Mutants of a minibinder against an IS4-like transposase domain

The target is a transposase IS4-like domain-containing protein from Sulfolobaceae, possibly a single domain of it.

Target sequence: MLLLAFVTQVNGMTKDEVVKALVEQVVAMGFKVRLMTLDAGFYTIDVLNFVSQFKYVIAVPVGDVKVYEEFDGEYETNSKRHRRDEQVKFRLLVYSKEKVRRKKRTLVYFARATNLDLPKGRC

Starting binder sequence: MKKYYVRLRWRDPNKKGPAPEAVIEIEPGENAPDLTPDSPAYQRLRREAREAWRRNGAFFLAV

In silico complex, binder last:
Amino acid sequence: MLLLAFVTQVNGMTKDEVVKALVEQVVAMGFKVRLMTLDAGFYTIDVLNFVSQFKYVIAVPVGDVKVYEEFDGEYETNSKRHRRDEQVKFRLLVYSKEKVRRKKRTLVYFARATNLDLPKGRC
Amino acid sequence: MKKYYVRLRWRDPNKKGPAPEAVIEIEPGENAPDLTPDSPAYQRLRREAREAWRRNGAFFLAV
Repeated sequence: MLLLAFVTQVNGMTKDEVVKALVEQVVAMGFKVRLMTLDAGFYTIDVLNFVSQFKYVIAVPVGDVKVYEEFDGEYETNSKRHRRDEQVKFRLLVYSKEKVRRKKRTLVYFARATNLDLPKGRC
Repeated sequence: MKKYYVRLRWRDPNKKGPAPEAVIEIEPGENAPDLTPDSPAYQRLRREAREAWRRNGAFFLAV
């Protein structure tokens, strides 16, 4: 496996513009995108609209979706910044993990948005 | 088959804490160039990175 380093222009750009610029450079060089893995800082409607043409996994802040149970299903965004017809649908995965703190057991939830069709545990 | 990983960290000078990360897995297409350190394609990338850094303060993360 050969490691590759890219430098992209990120100053003054929106997150979707950064992702687009990176992908455009990679594709213009003759490479194909196999999978995009993005942290929660990239969870925006504009990024979702762009990456939907590729296979992706994006971390989702659980507070943004407010699904506090193990979940695997279709989710539609409800951003007030965007009109109803500008909302995005994706596969939402919500996982739980038990934490023990001061003799209390609590569940902590983690969420991902994806268009992969693999079993939840593989995403 | 060769796989490459491109890591991007987006720096916001007004935001504290770790920069958001994006990892893109890519593979060579039909006309993909050789990206060894001495290849013309890699040297062009390095030059473009220096220009972007000089102009806008952009940075990259090697994977």

All structures and outcomes here are computed, and every statement about binding rests on a prediction of the interface rather than a measurement.

The first mutant, Y5M, comes out level with the starting design in the prediction. In the binder's first strand, Y5 lies against target M1, whereas methionine finds no lasting partner. The tyrosine contact seems dispensable. The starting design remains the template, the best design so far, on which each mutant is built and against which it is compared.

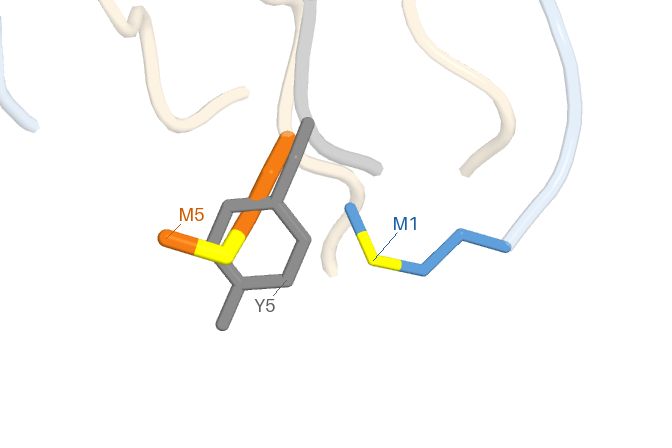
Y5M beside target M1, with the old side chain in gray, the new one in orange and the target's residues in blue. In every panel, a dashed line is a polar contact in that particular model; the discussion ignores those that don't recur across predictions.

For the neighboring change, Y4F, the calculation shows no real preference, and the template stays. Removing the hydroxyl takes the ring from target F31 to target L2 and L3. One hydrophobic contact may simply substitute for another.

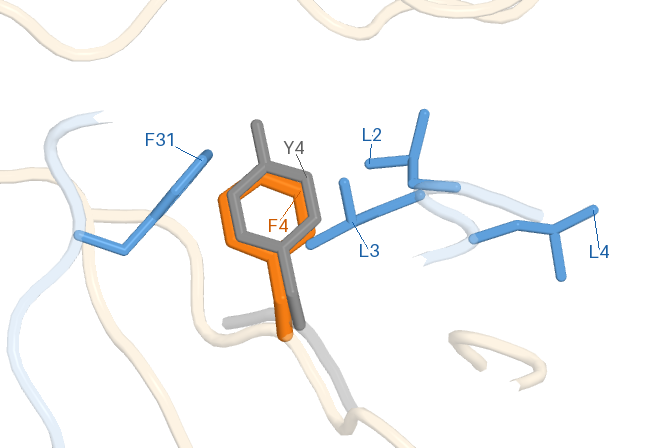
Y4F with target L2, L3, L4 and F31.

M1W also draws even in the prediction and is not kept. The binder's N-terminal methionine has no steady contact, and tryptophan only grazes target R34, so the larger side chain apparently finds little surface to bury.

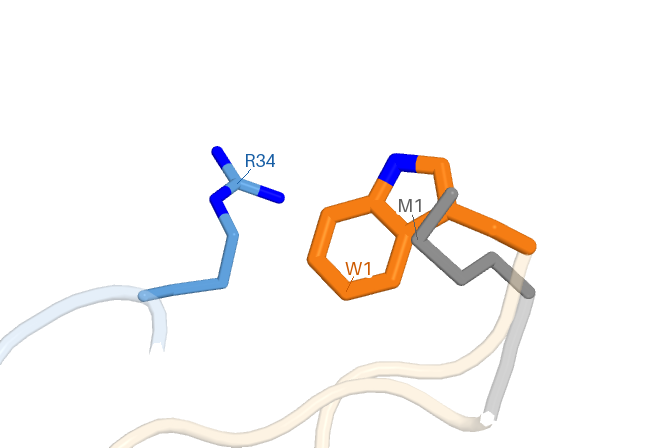
M1W with target R34.

F60H, in the binder's third strand, is favored by the calculation and becomes the template. Phenylalanine only brushes target A5 and F6. With histidine the pose shifts: the residue pairs its backbone with target V7, hydrogen-bonds to Q9 and rests against Q9 and V18. Binder L35 also reaches target L2. A ring capable of hydrogen bonding may help seat this strand along the target's N-terminal segment.

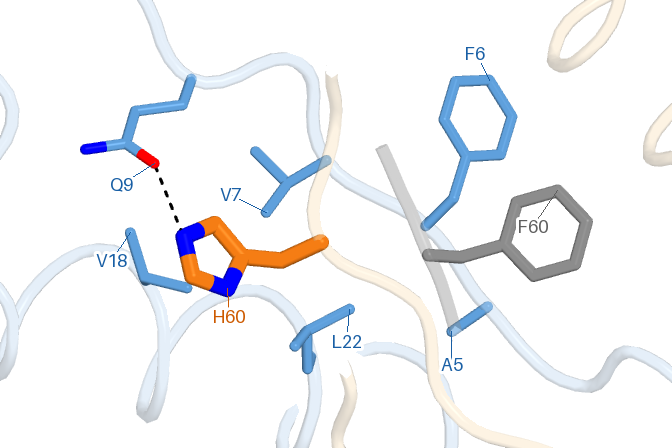
F60H with target A5, F6, V7, Q9, V18 and L22.

K3R+P28A+A49Y+N56H comes out ahead in the prediction, and all four changes are carried forward. In the binder's helix, A49 touches only target F6, while tyrosine extends across M1, L3 and F6. H56 trades asparagine's contact with target T8 for a hydrogen bond to Q9, and H60 loses its backbone pairing with target V7. R3 stays near the like-charged target R34, and A28 meets target F31 as proline did. Broader hydrophobic coverage by Y49 is a plausible contributor, but no change is isolated.

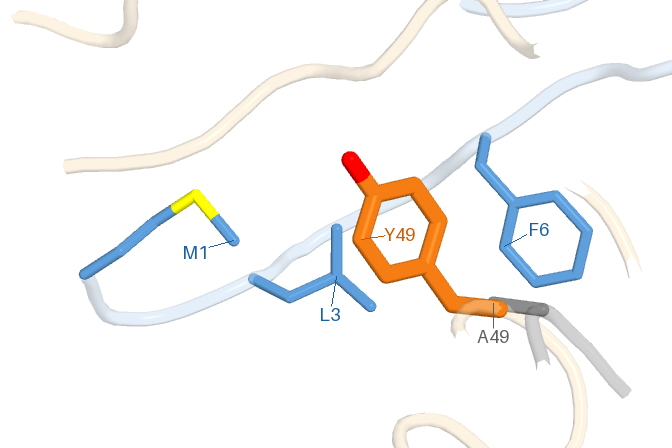
A49Y with target M1, L3 and F6.

The calculation favors V6A+E48R, which becomes the new template. In the first strand, alanine retains only a trace of valine's contact with target L4. In the helix, arginine lies against target F6 as glutamate did, and its positive charge may suit the aromatic ring better. Binder R46 and V63 gain contacts with target L3 and L2, respectively. The benefit could come from either change or both.

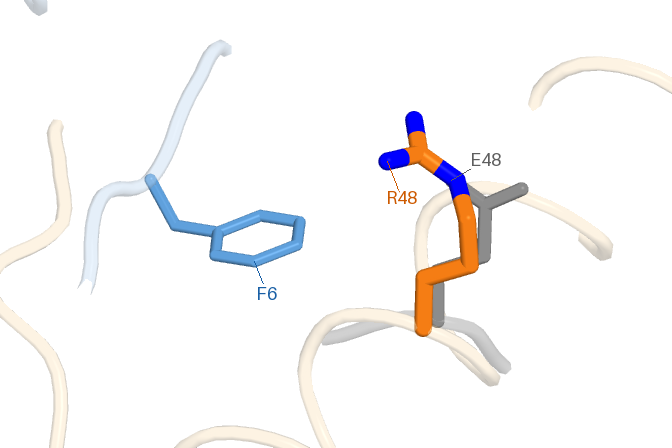
E48R with target F6.

L8I+E21K+E25Q+I26V falls far behind in the prediction and is dropped. In the first strand, I8 keeps leucine's contact with target L22 but loses F42. K21 and Q25 preserve the backbone hydrogen bonds to target D39, R34 and L35, and V26 still meets target F31 and V33. Binder P20 loses target K15 and G41, and I24 loses target V33. Thinner hydrophobic packing may be responsible, as may the removal of a negative charge beside target R34.

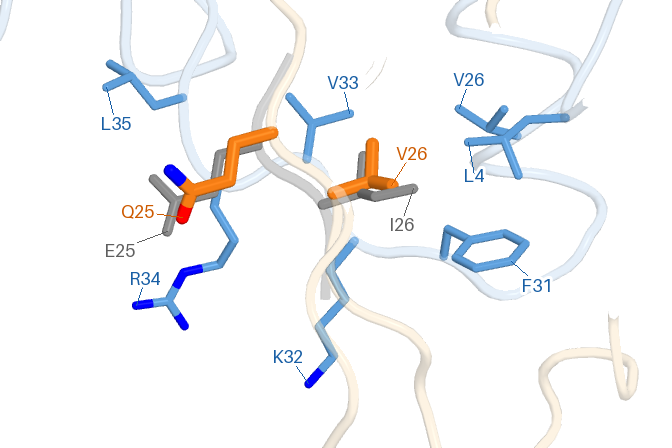
E25Q+I26V with target L4, V26, F31, K32, V33, R34 and L35.

G57P, in the loop between the helix and third strand, is strongly disfavored by the calculation. Glycine skims target T8 and Q9, whereas proline makes a backbone hydrogen bond with Q9. Despite that gain, binder L35 and R46 lose their contacts with target L2 and L3. Proline restricts the backbone, so the turn may need the freedom that glycine allows.

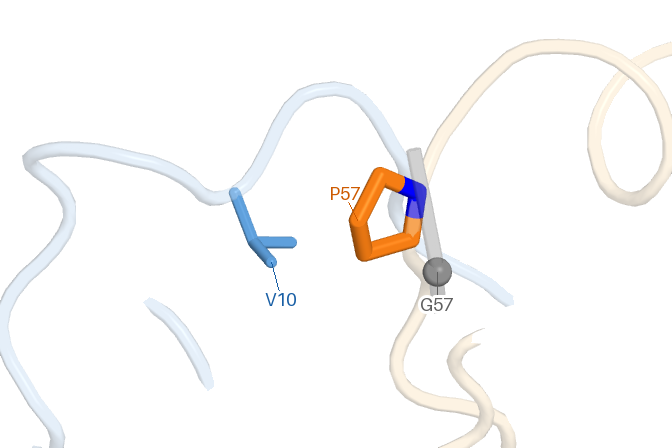
G57P with target V10.

R3K+A28P+Y49A+H60F restores four starting residues and comes out far behind in the prediction. In the template, Y49 covers target L3 and F6, and H60 now lies against M1, L3 and F6. Alanine at 49 loses L3, and phenylalanine at 60 loses M1. K3 has no steady contact, while P28 still meets target F31. The result agrees with the earlier gains and suggests that covering the target's N-terminus matters, though it does not apportion the loss.

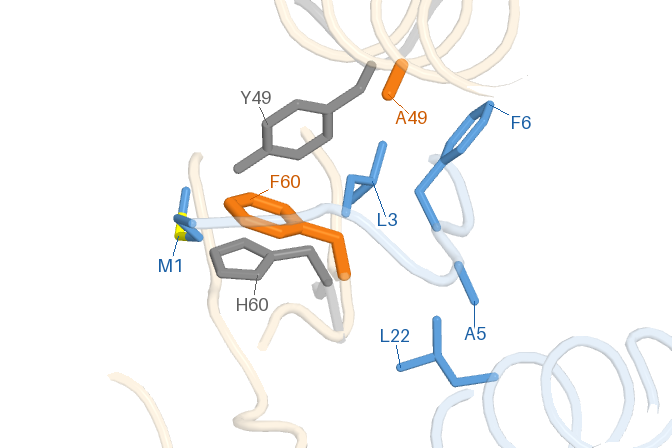
Y49A+H60F with target M1, L3, A5, F6 and L22.

The calculation disfavors F59L, in the third strand. In the template, F59 makes the backbone bond to target V7 and sets its ring against Q9 and V18. Leucine keeps the bond but lies against V7 and V10 instead. Binder L8 also loses target L22, and P20 loses K15 and G41. The larger, flat ring probably fits better beside the target's helix.

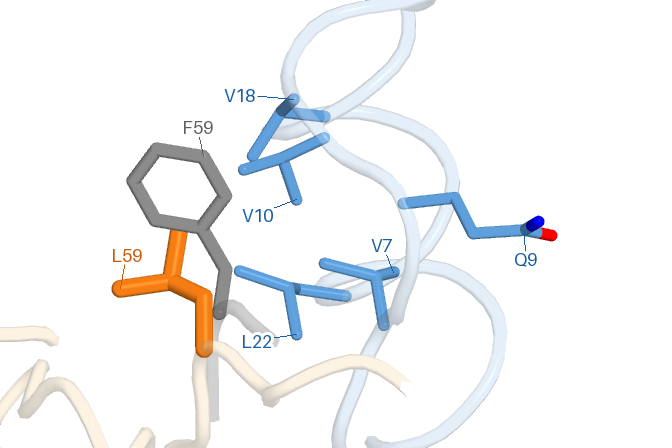
F59L with target V7, Q9, V10, V18 and L22.

R11H+F59L trails far behind the template in the prediction. L59 rearranges as it does alone, and neither arginine nor histidine at binder position 11, in the first strand, holds a target contact. The larger deficit points to an added cost from R11H in this background, which the contacts do not explain.

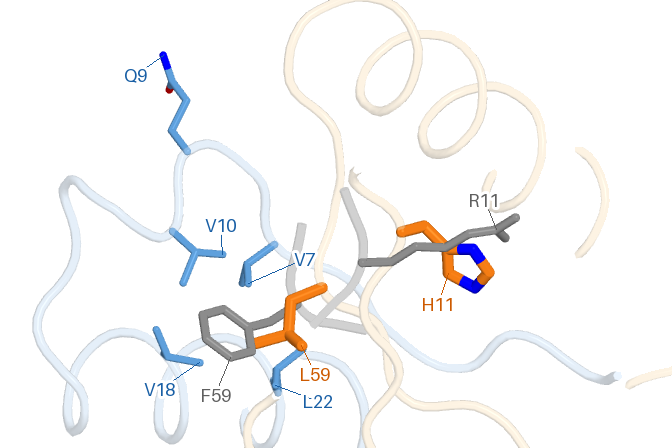
R11H+F59L with target V7, Q9, V10, V18 and L22.

A22V+E25L+R46I+A52K is heavily disfavored by the calculation, which cannot place the binder reliably. In the template, second-strand A22 sits against target L38 and E25 against R34, while helix residues R46 and A52 meet target L3 and F6. Replacing the alanines could crowd close-fitting sites, and leucine cannot complement the charge of R34. Without a dependable structure, these remain conjectures.

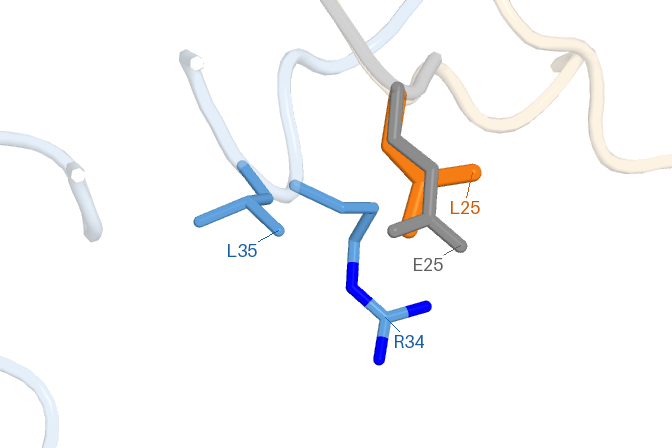
E25L with target R34 and L35.

With L61V, the design comes out far behind in the prediction. Both residues pair the third strand's backbone with target L4 and A5, but leucine reaches L22 in the target's helix, whereas valine touches L4 instead. Binder R46 and H60 also lose target L3 and M1, respectively. The shorter, beta-branched side chain appears unable to fill the space toward L22.

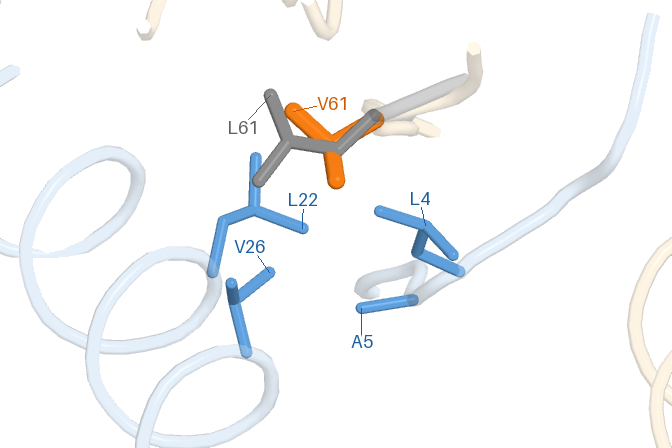
L61V with target L4, A5, L22 and V26.

Y4E is likewise strongly disfavored by the calculation. Tyrosine rests against target F31, while glutamate keeps no lasting contact, and binder H60 loses target M1. Since phenylalanine was tolerated here in the starting design, the position seems to need a hydrophobic ring more than a hydroxyl.

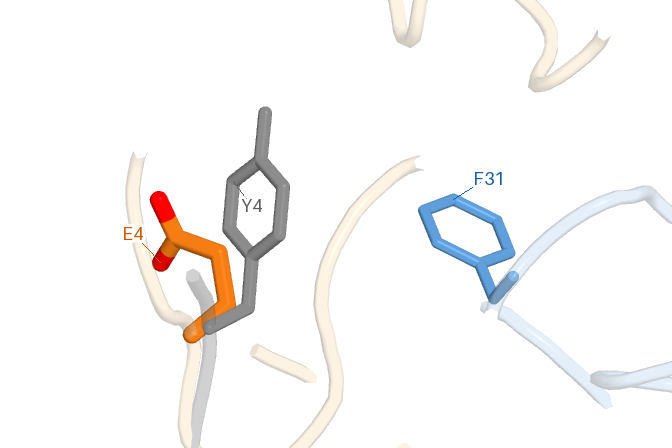
Y4E with target F31.

The prediction puts W10M+A62R far behind. In the first strand, W10 only brushes target Q9, whereas methionine contacts K15, V18 and F42. In the third strand, arginine meets target M1 as alanine did. Binder P20 loses target K15, and H60 loses M1. The new methionine contacts evidently bring no net benefit, but the cost cannot be assigned to either change.

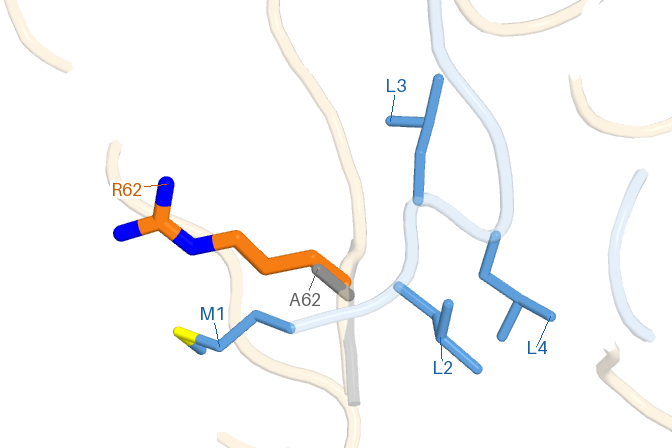
A62R with target M1, L2, L3 and L4.

W10M+F59L is also disfavored by a wide margin in the calculation. M10 again reaches target K15, V18 and F42, while L59 keeps its backbone bond to V7 and its contact with V18 but loses Q9. The deficit exceeds that of F59L alone, suggesting an added cost from W10M. Tryptophan may support the binder's own fold, although the contacts do not establish this.

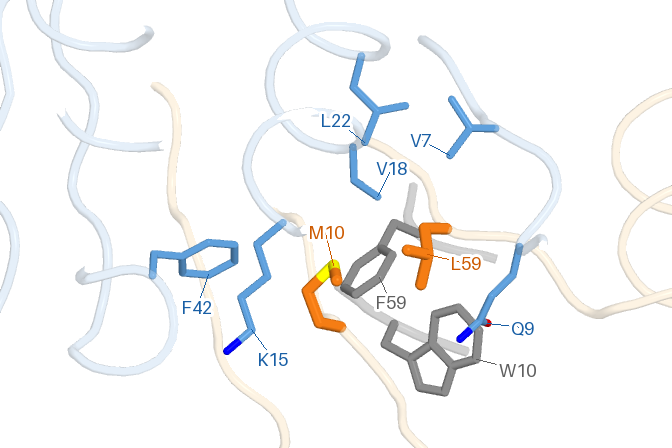
W10M+F59L with target V7, Q9, K15, V18, L22 and F42.

E25H+L35V+R48L+L61M comes out far behind in the prediction. H25 keeps the backbone pairing but moves its side chain from target R34 to L35. In the binder's loop, V35 retains target L2, L4 and F31, and in the helix L48 retains F6. M61 still reaches target L22 and adds V26. Binder P20 loses target K15 and G41, and R46 loses L3. With the hydrophobic contacts at the changed sites preserved, the lost charges at 25 and 48 are possible causes, but neither is tested alone.

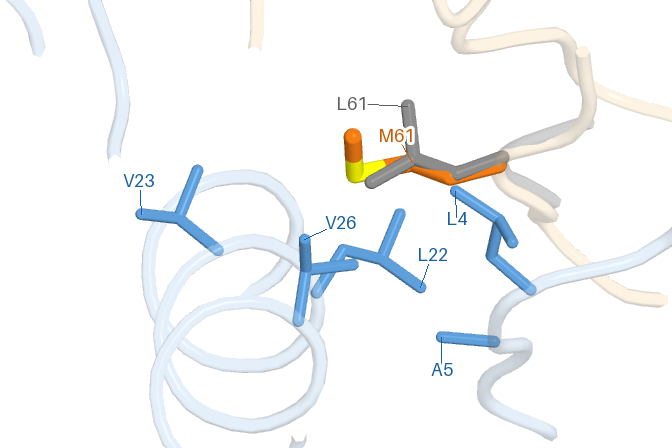
L61M with target L4, A5, L22, V23 and V26.

The best design overall is therefore the template carrying K3R+V6A+P28A+E48R+A49Y+N56H+F60H. It comes out far ahead of the starting design in the prediction, and its interface is modelled with confidence.

Final binder sequence: MKRYYARLRWRDPNKKGPAPEAVIEIEAGENAPDLTPDSPAYQRLRRRYREAWRRHGAFHLAV

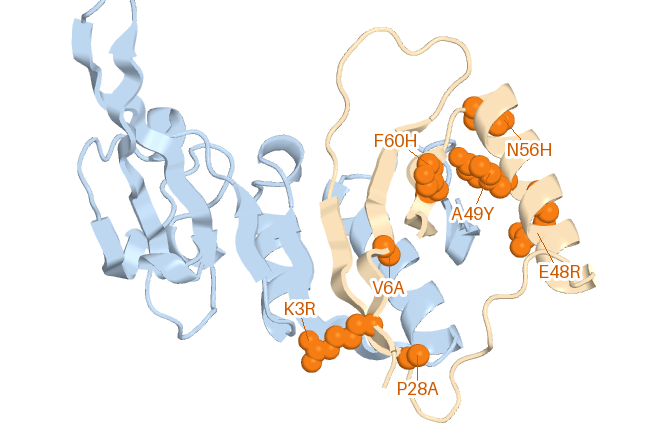
The final complex, with the target in pale blue, the binder in pale orange and the side chains that differ from the start as orange spheres.

The predictions favor a binder that pairs its backbone with two stretches of this target and covers the adjacent hydrophobic surface. Binder residues 21 to 29 run along target G30 to D39, with A22, I24 and I26 supplying nonpolar contacts and the acidic E25 and E27 lying beside target R34, where E27 forms a salt bridge. Binder F59, L61 and V63 pair with target L2 to V7. Y49 and H60 cover target L3 and F6, supported by R48 and a small residue at 52, while L8 and L35 meet target L22 and L2, respectively.

The clearest predicted side-chain preferences are an aromatic ring at binder position 4 near target F31, phenylalanine at 59 near V18, leucine at 61 reaching L22, histidine at 60 and glycine at 57. The calculation argues against glutamate at 4, proline at 57, leucine at 59 and valine at 61. Less directly, because the evidence comes from combined changes, it favors keeping W10, R11, E25 and Y49. Added contacts or intact backbone pairing alone do not ensure better predicted binding.